How does an antibody take hold of a mostly helical surface where greasy side chains lie among charges of both signs? Covering the greasy parts is favorable, but any charge covered along with them loses water and needs something in return. That was the problem posed by our target, a death domain-containing protein from Burkholderiaceae.

The target had this sequence: MIPHLSERENAVERINSVCMRLFDLWCEHRSVTPLTYLLHCWPLMDSQPASIRRLRETLSELRKTHLETISAEAMQELFELADCADEILFQASVPERGARAIDRQSVRAVSA

The binder began as this antibody Fv: VH: QVQLQESGPGLVKPSQTLSLTCSFSGFSFSISSRSFGWIRQPSGKGLEWLAYIDGRDEKEYNPSLKSRLTISKDTSKNQVSLKITSVTAADTAVYFCARERLGVLSYWGQGTLVTVSS VL: DIQMTQSTSSLSASVGDRVTITCRASQRIKYSLAWYQQKPGKAVKLLIYYAYYLHSGVPSRFSGSGSGTDYTLTISSLQQEDFATYFCQQNYDYPYTFGQGTKLEIK

Here is the predicted structure of the unmutated complex.
């Protein structure tokens, strides 16, 4: 059994659950602008660090430019999403650092 | 309930390195994937943001102090640390650590006073 | 750097008063503003984030408003425990910066 992969799968599932709740909320309230941002980066095509980073950044741009379209409930979901994304991005930076000594890319942080 | 507690030397001589740690207790998460910041306040003065480290281990520093600051995490000890080199009397302040979420300092420690004096 | 200005450094009020504290940014910060409460010997407490949202456990008498460069914190009916110093903070761009504080005192 590979516990690390199971934890990553759980974090991706949590992101999808958060995004589904946001989708439902914004559809119910006919919130066109937030929906447009969400659907630009979700559903995820894959769970690679770059895709998770793009999701986090796109929804950060929504928050910074259209905060008035985000309810308090949606804001709490965005906090949760940021935590989940950081969990995935941190886990991707930790595994097999010794085994990655011959990696073609030299990085200080996680990259896909 | 999340609690943060700063620990520092109390008194530091000019030109030395000031080292601070922030310890965390009473919560349901690891610091490894979470964001934290350091803020200071000179006596009777305003608050100054110093640095933060995010859940991806990316760091940002106040540009006015950047050359003297180092922020890091020690996940095995569940601690976040800040070092300030070459201190002067201008570095005398109460130092706070805080949990950061999306640029918001959600929970703060109670602060630790550091005095720089010969 | 984005400068945050609280034009009033000290404000006197009585229990039951409605109090408004203002904060101005040197540029537009797109609601990226938080309000904090500081009492001597206590941890700083988050009150309001992103200009409008009430942090968990904060009494509903606190509210935030504003847009662009001008933001306000309102206490609708002042209580004894609300006498403190209040800081605004922008989190739009690094370095994050604070207003100089507004001390709310007993009249």
């Amino acid at each position: 059994m590979i516990p690390h992969l199971s934890e990553r799968e759980n974090a991706v599932e949590r992101i999808n659950s958060v995004c589904m709740r946001l989708f439902d909320l914004w559809c119910e309230h006919r919130s066109v602008t937030p929906l447009t941002y969400l659907l630009h980066c979700w559903p995820l095509m894959d769970s690679q660090p770059a895709s998770i980073r793009r999701l986090r950044e796109t929804l950060s741009e929504l928050r910074k430019t259209h905060l008035e379209t985000i309810s308090a409930e949606a804001m709490q979901e965005l906090f949760e999403l940021a935590d989940c994304a950081d969990e995935i991005l941190f886990q991707a930076s930790v595994p097999e650092r010794g085994a990655r000594a011959i990696d073609r890319q030299s990085v200080r942080a996680v990259s896909a | 309930q999340v609690q943060l507690q700063e620990s520092g030397p109390g008194l530091v001589k000019p030109s030395q390195t000031l080292s601070l740690t922030c310890s965390f207790s009473g919560f349901s998460f690891s610091i490894s994937s979470r964001s934290f910041g350091w803020i200071r306040q000179p006596s009777g003065k305003g608050l100054e943001w110093l640095a933060y480290i995010d859940g991806r281990d990316e760091k940002e520093y106040n540009p006015s102090l950047k050359s003297r600051l180092t922020i890091s995490k020690d996940t095995s000890k569940n601690q976040v640390s800040l070092k300030i080199t070459s201190v002067t009397a201008a570095d005398t302040a109460v130092y706070f650590c805080a949990r950061e979420r999306l640029g918001v300092l959600s929970y703060w420690g109670q602060g630790t006073l550091v005095t720089v004096s010969s | 750097d984005i400068q945050m200005t609280q034009s009033t450094s000290s404000l006197s009020a009585s229990v039951g008063d409605r109090v408004t504290i203002t904060c101005r940014a040197s540029q537009r910060i797109k609601y990226s503003l938080a309000w904090y409460q500081q009492k001597p010997g206590k941890a700083v407490k988050l009150l309001i984030y992103y200009a409008y949202y009430l942090h968990s456990g904060v009494p509903s008498r606190f509210s935030g408003s504003g847009s662009g460069t001008d933001y306000t914190l309102t206490i609708s009916s002042l209580q004894q425990e609300d006498f403190a110093t209040y800081f605004c903070q922008q989190n739009y761009d690094y370095p994050y910066t604070f207003g100089q504080g507004t001390k709310l005192e007993i009249k």

All structures and binding effects here were computed, and none was measured. I will mark the antibody's heavy and light chains with H: and L:, and leave target residues without a prefix. Numbering runs sequentially along each chain.

In the starting model, L:Y31, L:Y49, L:Y50 and L:Y53 lay across a hydrophobic patch formed by the target's L67, M75 and F79. From CDR-H3, H:R99 and H:R101 paired with D83, while CDR-H1 reached farther along the helix to E87 and F90.

The first prediction was that, should the binder carry H:R101N in CDR-H3, its affinity would fall steeply. The arginine had rested against F79 and formed a salt bridge with D83, whereas the mutant could not be placed on the target with confidence. Asparagine is short and neutral, so it presumably could do neither job. The substitution was dropped.

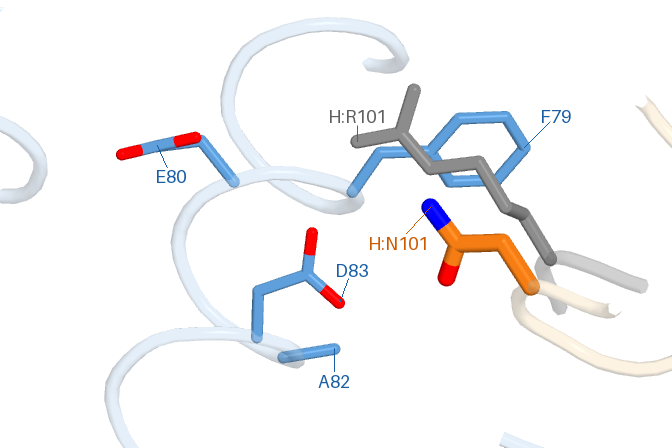
H:R101N is shown near F79 and D83, with the old side chain gray, the new one orange and target residues blue. Dashes in these pictures mark polar contacts in a single prediction; the text follows the consensus of the predictions, so the two can differ.

The H:S33T mutant, in CDR-H1, seemed in the model to bind about as strongly as the starting design. Threonine sat against E87 just as serine had, and H:R56 picked up a contact with D86. The extra methyl group apparently fitted without adding much, so serine stayed.

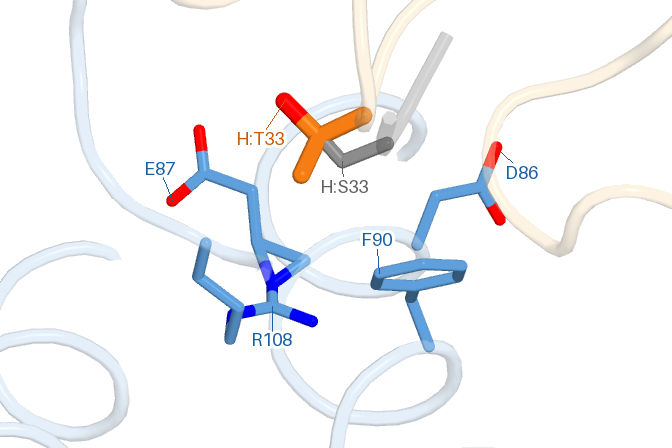
H:S33T is shown beside D86, E87 and F90.

When H:G103K in CDR-H3 and L:N91S in CDR-L3 were introduced together, predicted binding improved. Neither position made a lasting contact with the target before or after. The antibody shifted its pose, and H:R34 lost touch with D83, H:R56 with L89, and L:Y53 with S71. Those contacts do not explain the gain. Replacing a flexible glycine can reshape a loop, but either substitution could have been responsible. Both were carried forward.

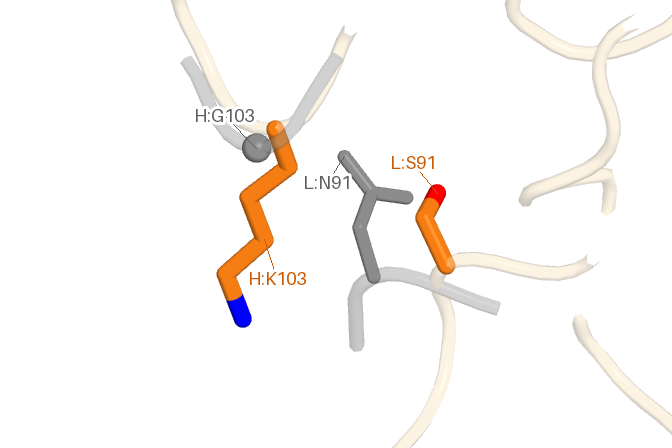
H:G103K and L:N91S are shown, with no target residue near enough to draw.

Introducing L:Y50P and L:Y52N into CDR-L2 greatly decreased the computed affinity. L:Y50 had hydrogen-bonded to R63 and lain against R63, L67 and M75, while L:Y52 only grazed L67. The mutant had no reliable pose. I suspect the proline, which removed a well-engaged ring and constrained the backbone, but the pair did not separate the two effects. Both tyrosines stayed.

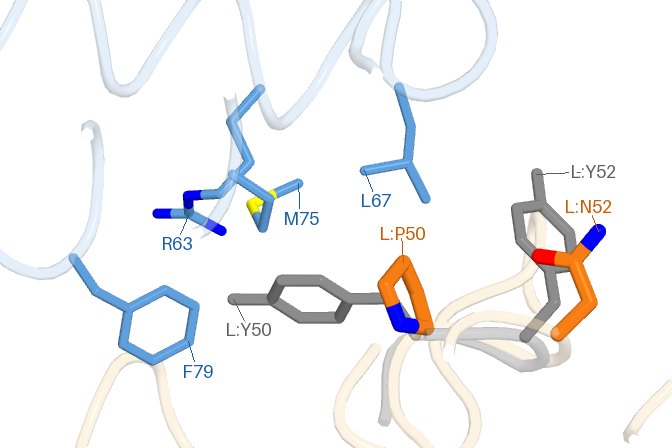
L:Y50P and L:Y52N are laid onto the earlier design's pose, near R63, L67, M75 and F79.

Should the binder carry L:Y53R, in the same loop, its affinity was expected to drop far below that of the best design so far. The tyrosine had covered L67, A72 and M75 and hydrogen-bonded to the backbone of L67 and I70. With arginine, no convincing complex emerged. Arginine can donate hydrogen bonds too, but its flexible, charged side chain probably suited this greasy surface poorly, and it was set aside.

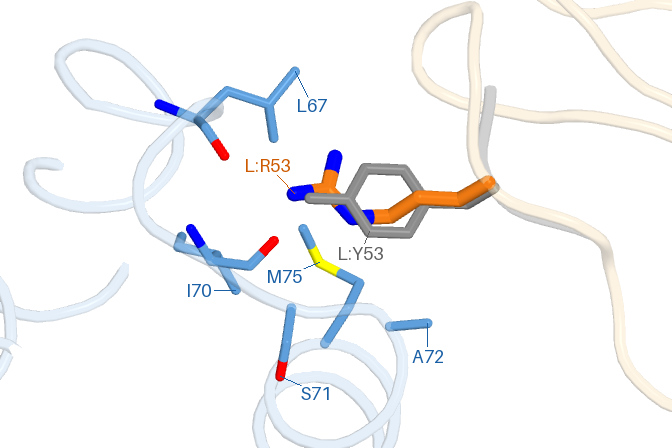
L:Y53R is overlaid on the earlier pose, beside L67, I70, A72 and M75.

The L:Y53A mutant appeared, by calculation, to bind much less strongly than the best design so far. Its position on the target was again uncertain. Alanine brings neither charge nor bulk, so this result suggested that simply losing the ring and its hydroxyl was enough to do the damage. Tyrosine was retained.

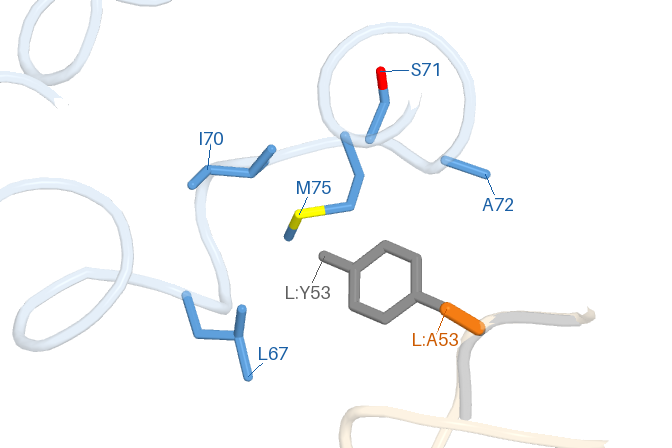
L:Y53A is placed on the earlier pose, with L67, I70, A72 and M75 around it.

When L:Y50H and L:Y53L went into the best design so far, modelled binding declined sharply. The two tyrosines had shared L67 and M75, and each had its own hydrogen bonding to the target. Their replacements yielded no trustworthy arrangement. Histidine is still aromatic and leucine still hydrophobic, so those general properties were evidently insufficient in combination, perhaps because both side chains lack tyrosine's reach. Neither was kept.

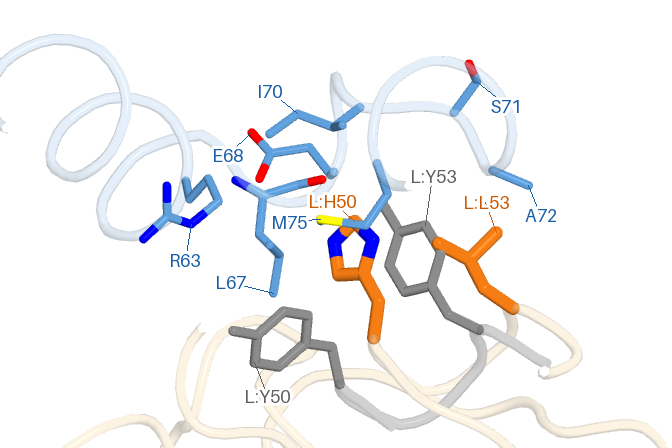
L:Y50H and L:Y53L are shown with R63, L67, I70, A72 and M75.

Introducing H:R101K into CDR-H3 cut the predicted affinity severely. Where arginine had engaged F79 and D83, lysine left the model without a dependable pose, even though the positive charge remained. The likely lesson was that shape mattered too: a flat guanidinium group can lie against a ring and offer paired hydrogen bonds to a carboxylate, which lysine's amine does less well. Arginine stayed.

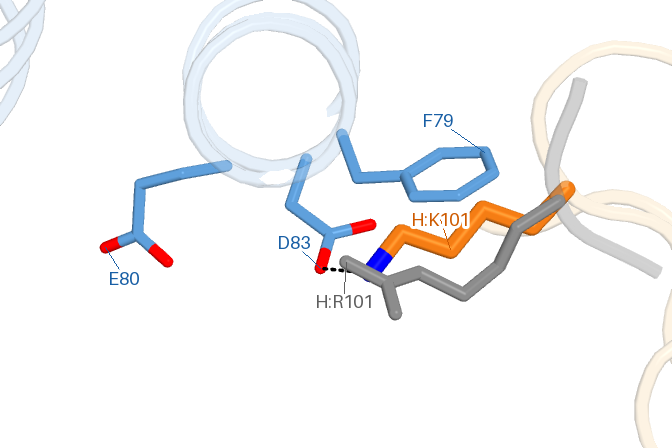
H:R101K is shown next to F79, E80 and D83.

Should the binder carry both H:S32V in CDR-H1 and L:Y31I in CDR-L1, the model said, its affinity would fall a long way. The serine had touched F90 and the tyrosine L67, at opposite ends of the site, and the mutant could not be reliably positioned. Both new residues branch close to the backbone and may have fitted their loops badly, but I cannot assign the loss to either. The pair was discarded.

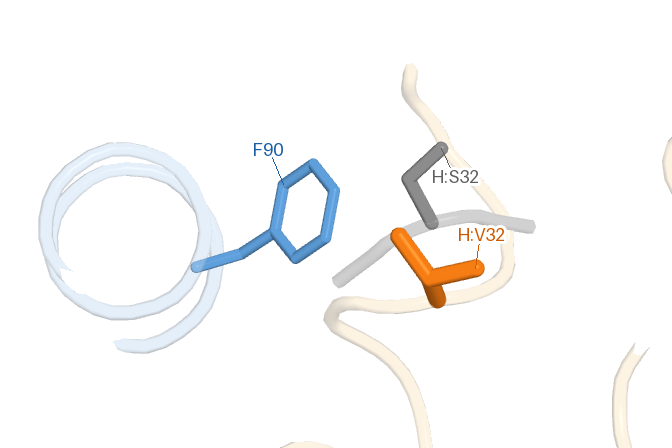
H:S32V, one of the two substitutions, is shown beside F90.

The H:R101Q mutant seemed in the prediction to bind far more weakly than the best design so far. The contacts with F79 and D83 once more gave way to an uncertain complex. Glutamine reaches farther than asparagine and can hydrogen-bond, but it cannot form a salt bridge. That fitted the idea that this position needed arginine's length, shape and charge together, and the design was left as it was.

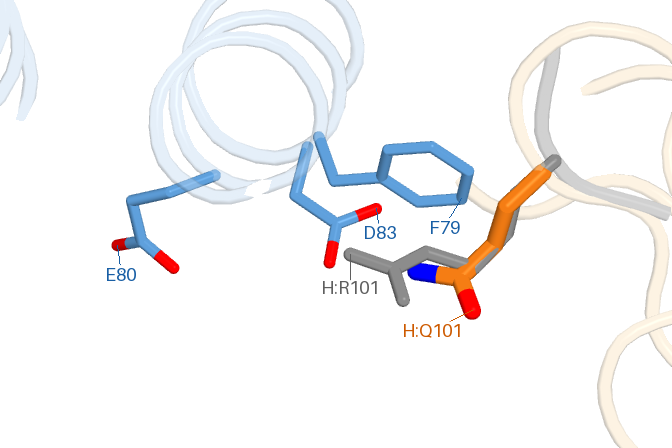
H:R101Q is shown with F79, E80 and D83.

When H:S33R in CDR-H1 was combined with L:Y52F in CDR-L2, computed binding declined drastically. In the best design so far, H:S33 nestled among D86, E87 and F90 and hydrogen-bonded to E87, whereas L:Y52 merely brushed L67. No credible pose was found afterward. An arginine beside two acids looks attractive, but it may have been too large for a spot that accepted serine and threonine. The lost tyrosine hydroxyl could also have contributed, and both substitutions were dropped.

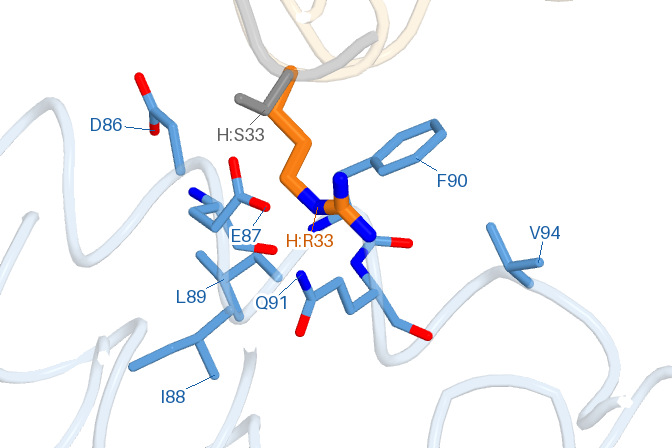
H:S33R is laid onto the earlier pose, among D86, E87 and F90.

Introducing H:S32A in CDR-H1 with L:S32E in CDR-L1 increased the predicted affinity. The alanine rested on F90 as serine had, and the light-chain position had no persistent target contact with either side chain. Elsewhere, L:Y50 regained a contact with F79 that it had made in the starting model. A small nonpolar group may suit the phenyl ring of F90, or the glutamate may have acted indirectly. Neither could take sole credit, and both joined the best design so far.

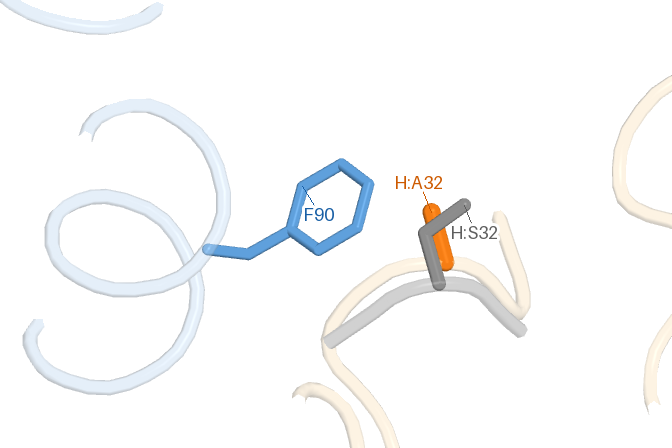
H:S32A is shown next to F90.

Should that design carry H:R101V and H:L102F in CDR-H3, its affinity was predicted to plunge. The arginine had engaged F79 and D83, the leucine had lain on F79 and A82, and the mutant found no well-defined placement. Given the earlier arginine replacements, valine alone could plausibly account for this, so we learned little about phenylalanine. Neither was adopted.

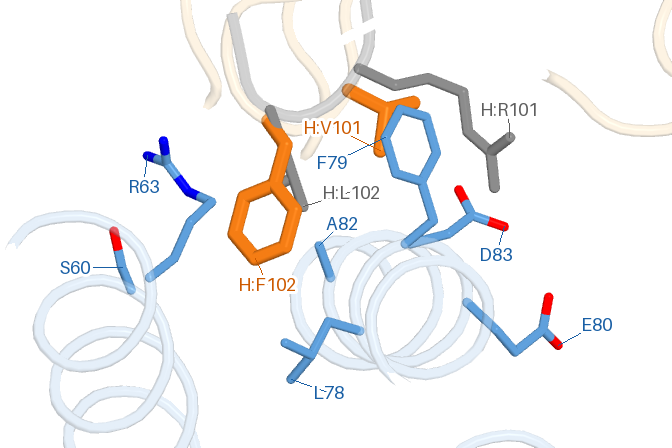
H:R101V and H:L102F are shown near R63, F79, A82 and D83.

The H:L102E mutant appeared in the model to bind more strongly than the best design so far. Glutamate kept leucine's contacts with F79 and A82 and added a salt bridge to the target's R56. Meanwhile, the antibody's own H:R56 no longer sat close to that target arginine, which removed a pairing of like charges. The glutamate did come near D86, but the gains apparently outweighed that repulsion. Its methylene groups could serve the greasy surface while its carboxylate met the charge beside it. This substitution was carried forward.

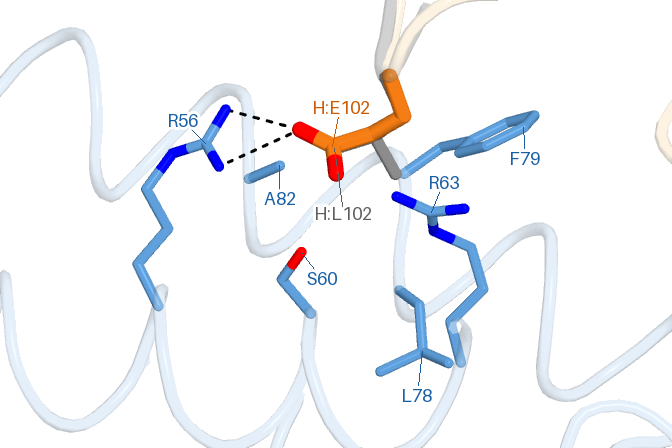
H:L102E is shown with the target's R56, R63, F79 and A82.

When L:Y53D was introduced into CDR-L2 of the best design so far, predicted binding fell heavily. Tyrosine had contacted L67, I70, A72 and M75, but aspartate touched only A72 and made neither backbone hydrogen bond. L:Y52 also lost L67, and a new salt bridge from H:E102 to R63 did not make up the difference. As with the other replacements here, the probable cause was the loss of a ring that covered the patch while holding a hydroxyl against the backbone. Tyrosine stayed.

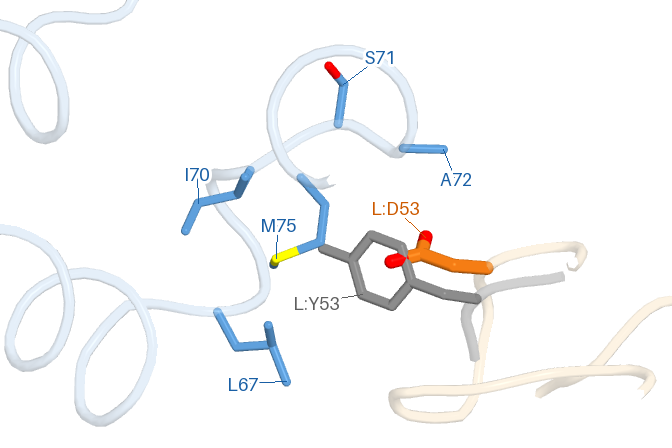
L:Y53D is shown beside L67, I70, A72 and M75.

The best design overall therefore carried H:S32A, H:L102E, H:G103K, L:S32E and L:N91S. It was predicted to bind far better than the starting antibody, and its interface was modelled with confidence.

It had this sequence: VH: QVQLQESGPGLVKPSQTLSLTCSFSGFSFSIASRSFGWIRQPSGKGLEWLAYIDGRDEKEYNPSLKSRLTISKDTSKNQVSLKITSVTAADTAVYFCAREREKVLSYWGQGTLVTVSS VL: DIQMTQSTSSLSASVGDRVTITCRASQRIKYELAWYQQKPGKAVKLLIYYAYYLHSGVPSRFSGSGSGTDYTLTISSLQQEDFATYFCQQSYDYPYTFGQGTKLEIK

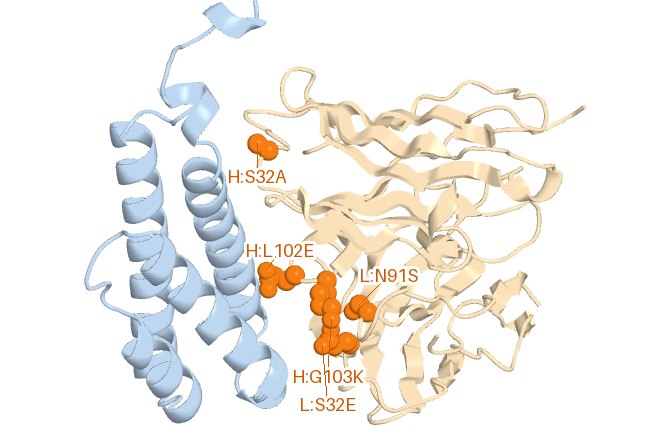
The whole final complex is shown with the target pale blue, the binder pale orange and the side chains that differ from the start as orange spheres.

So what does this target want from a binder? The predictions favored tyrosines over the L67, M75 and F79 patch. The clearest case was L:Y53, whose ring covered the surface while its hydroxyl reached the backbone of L67 and I70. L:Y50 and L:Y31 also lay on the patch but were changed only in pairs, and L:Y49, which hydrogen-bonded to Q76, was never varied.

In CDR-H3, the predictions favored arginine specifically at H:101, resting on F79 and sharing D83 with H:R99, and glutamate at H:102, touching F79 and A82 while pairing with the target's R56. Near E87 and F90 they leaned toward small side chains, alanine at H:32 and serine or threonine at H:33, although the evidence against larger ones came from double mutants. H:K103, L:E32 and L:S91 arrived in favorable pairs without steady target contacts, so their individual roles remained open.

What the predictions argued against most was replacing L:Y53 or H:R101, even when the exchange looked as mild as lysine for arginine. At the best-supported positions, they favored a side chain that could lie on a hydrophobic surface and satisfy a polar neighbor at the same time.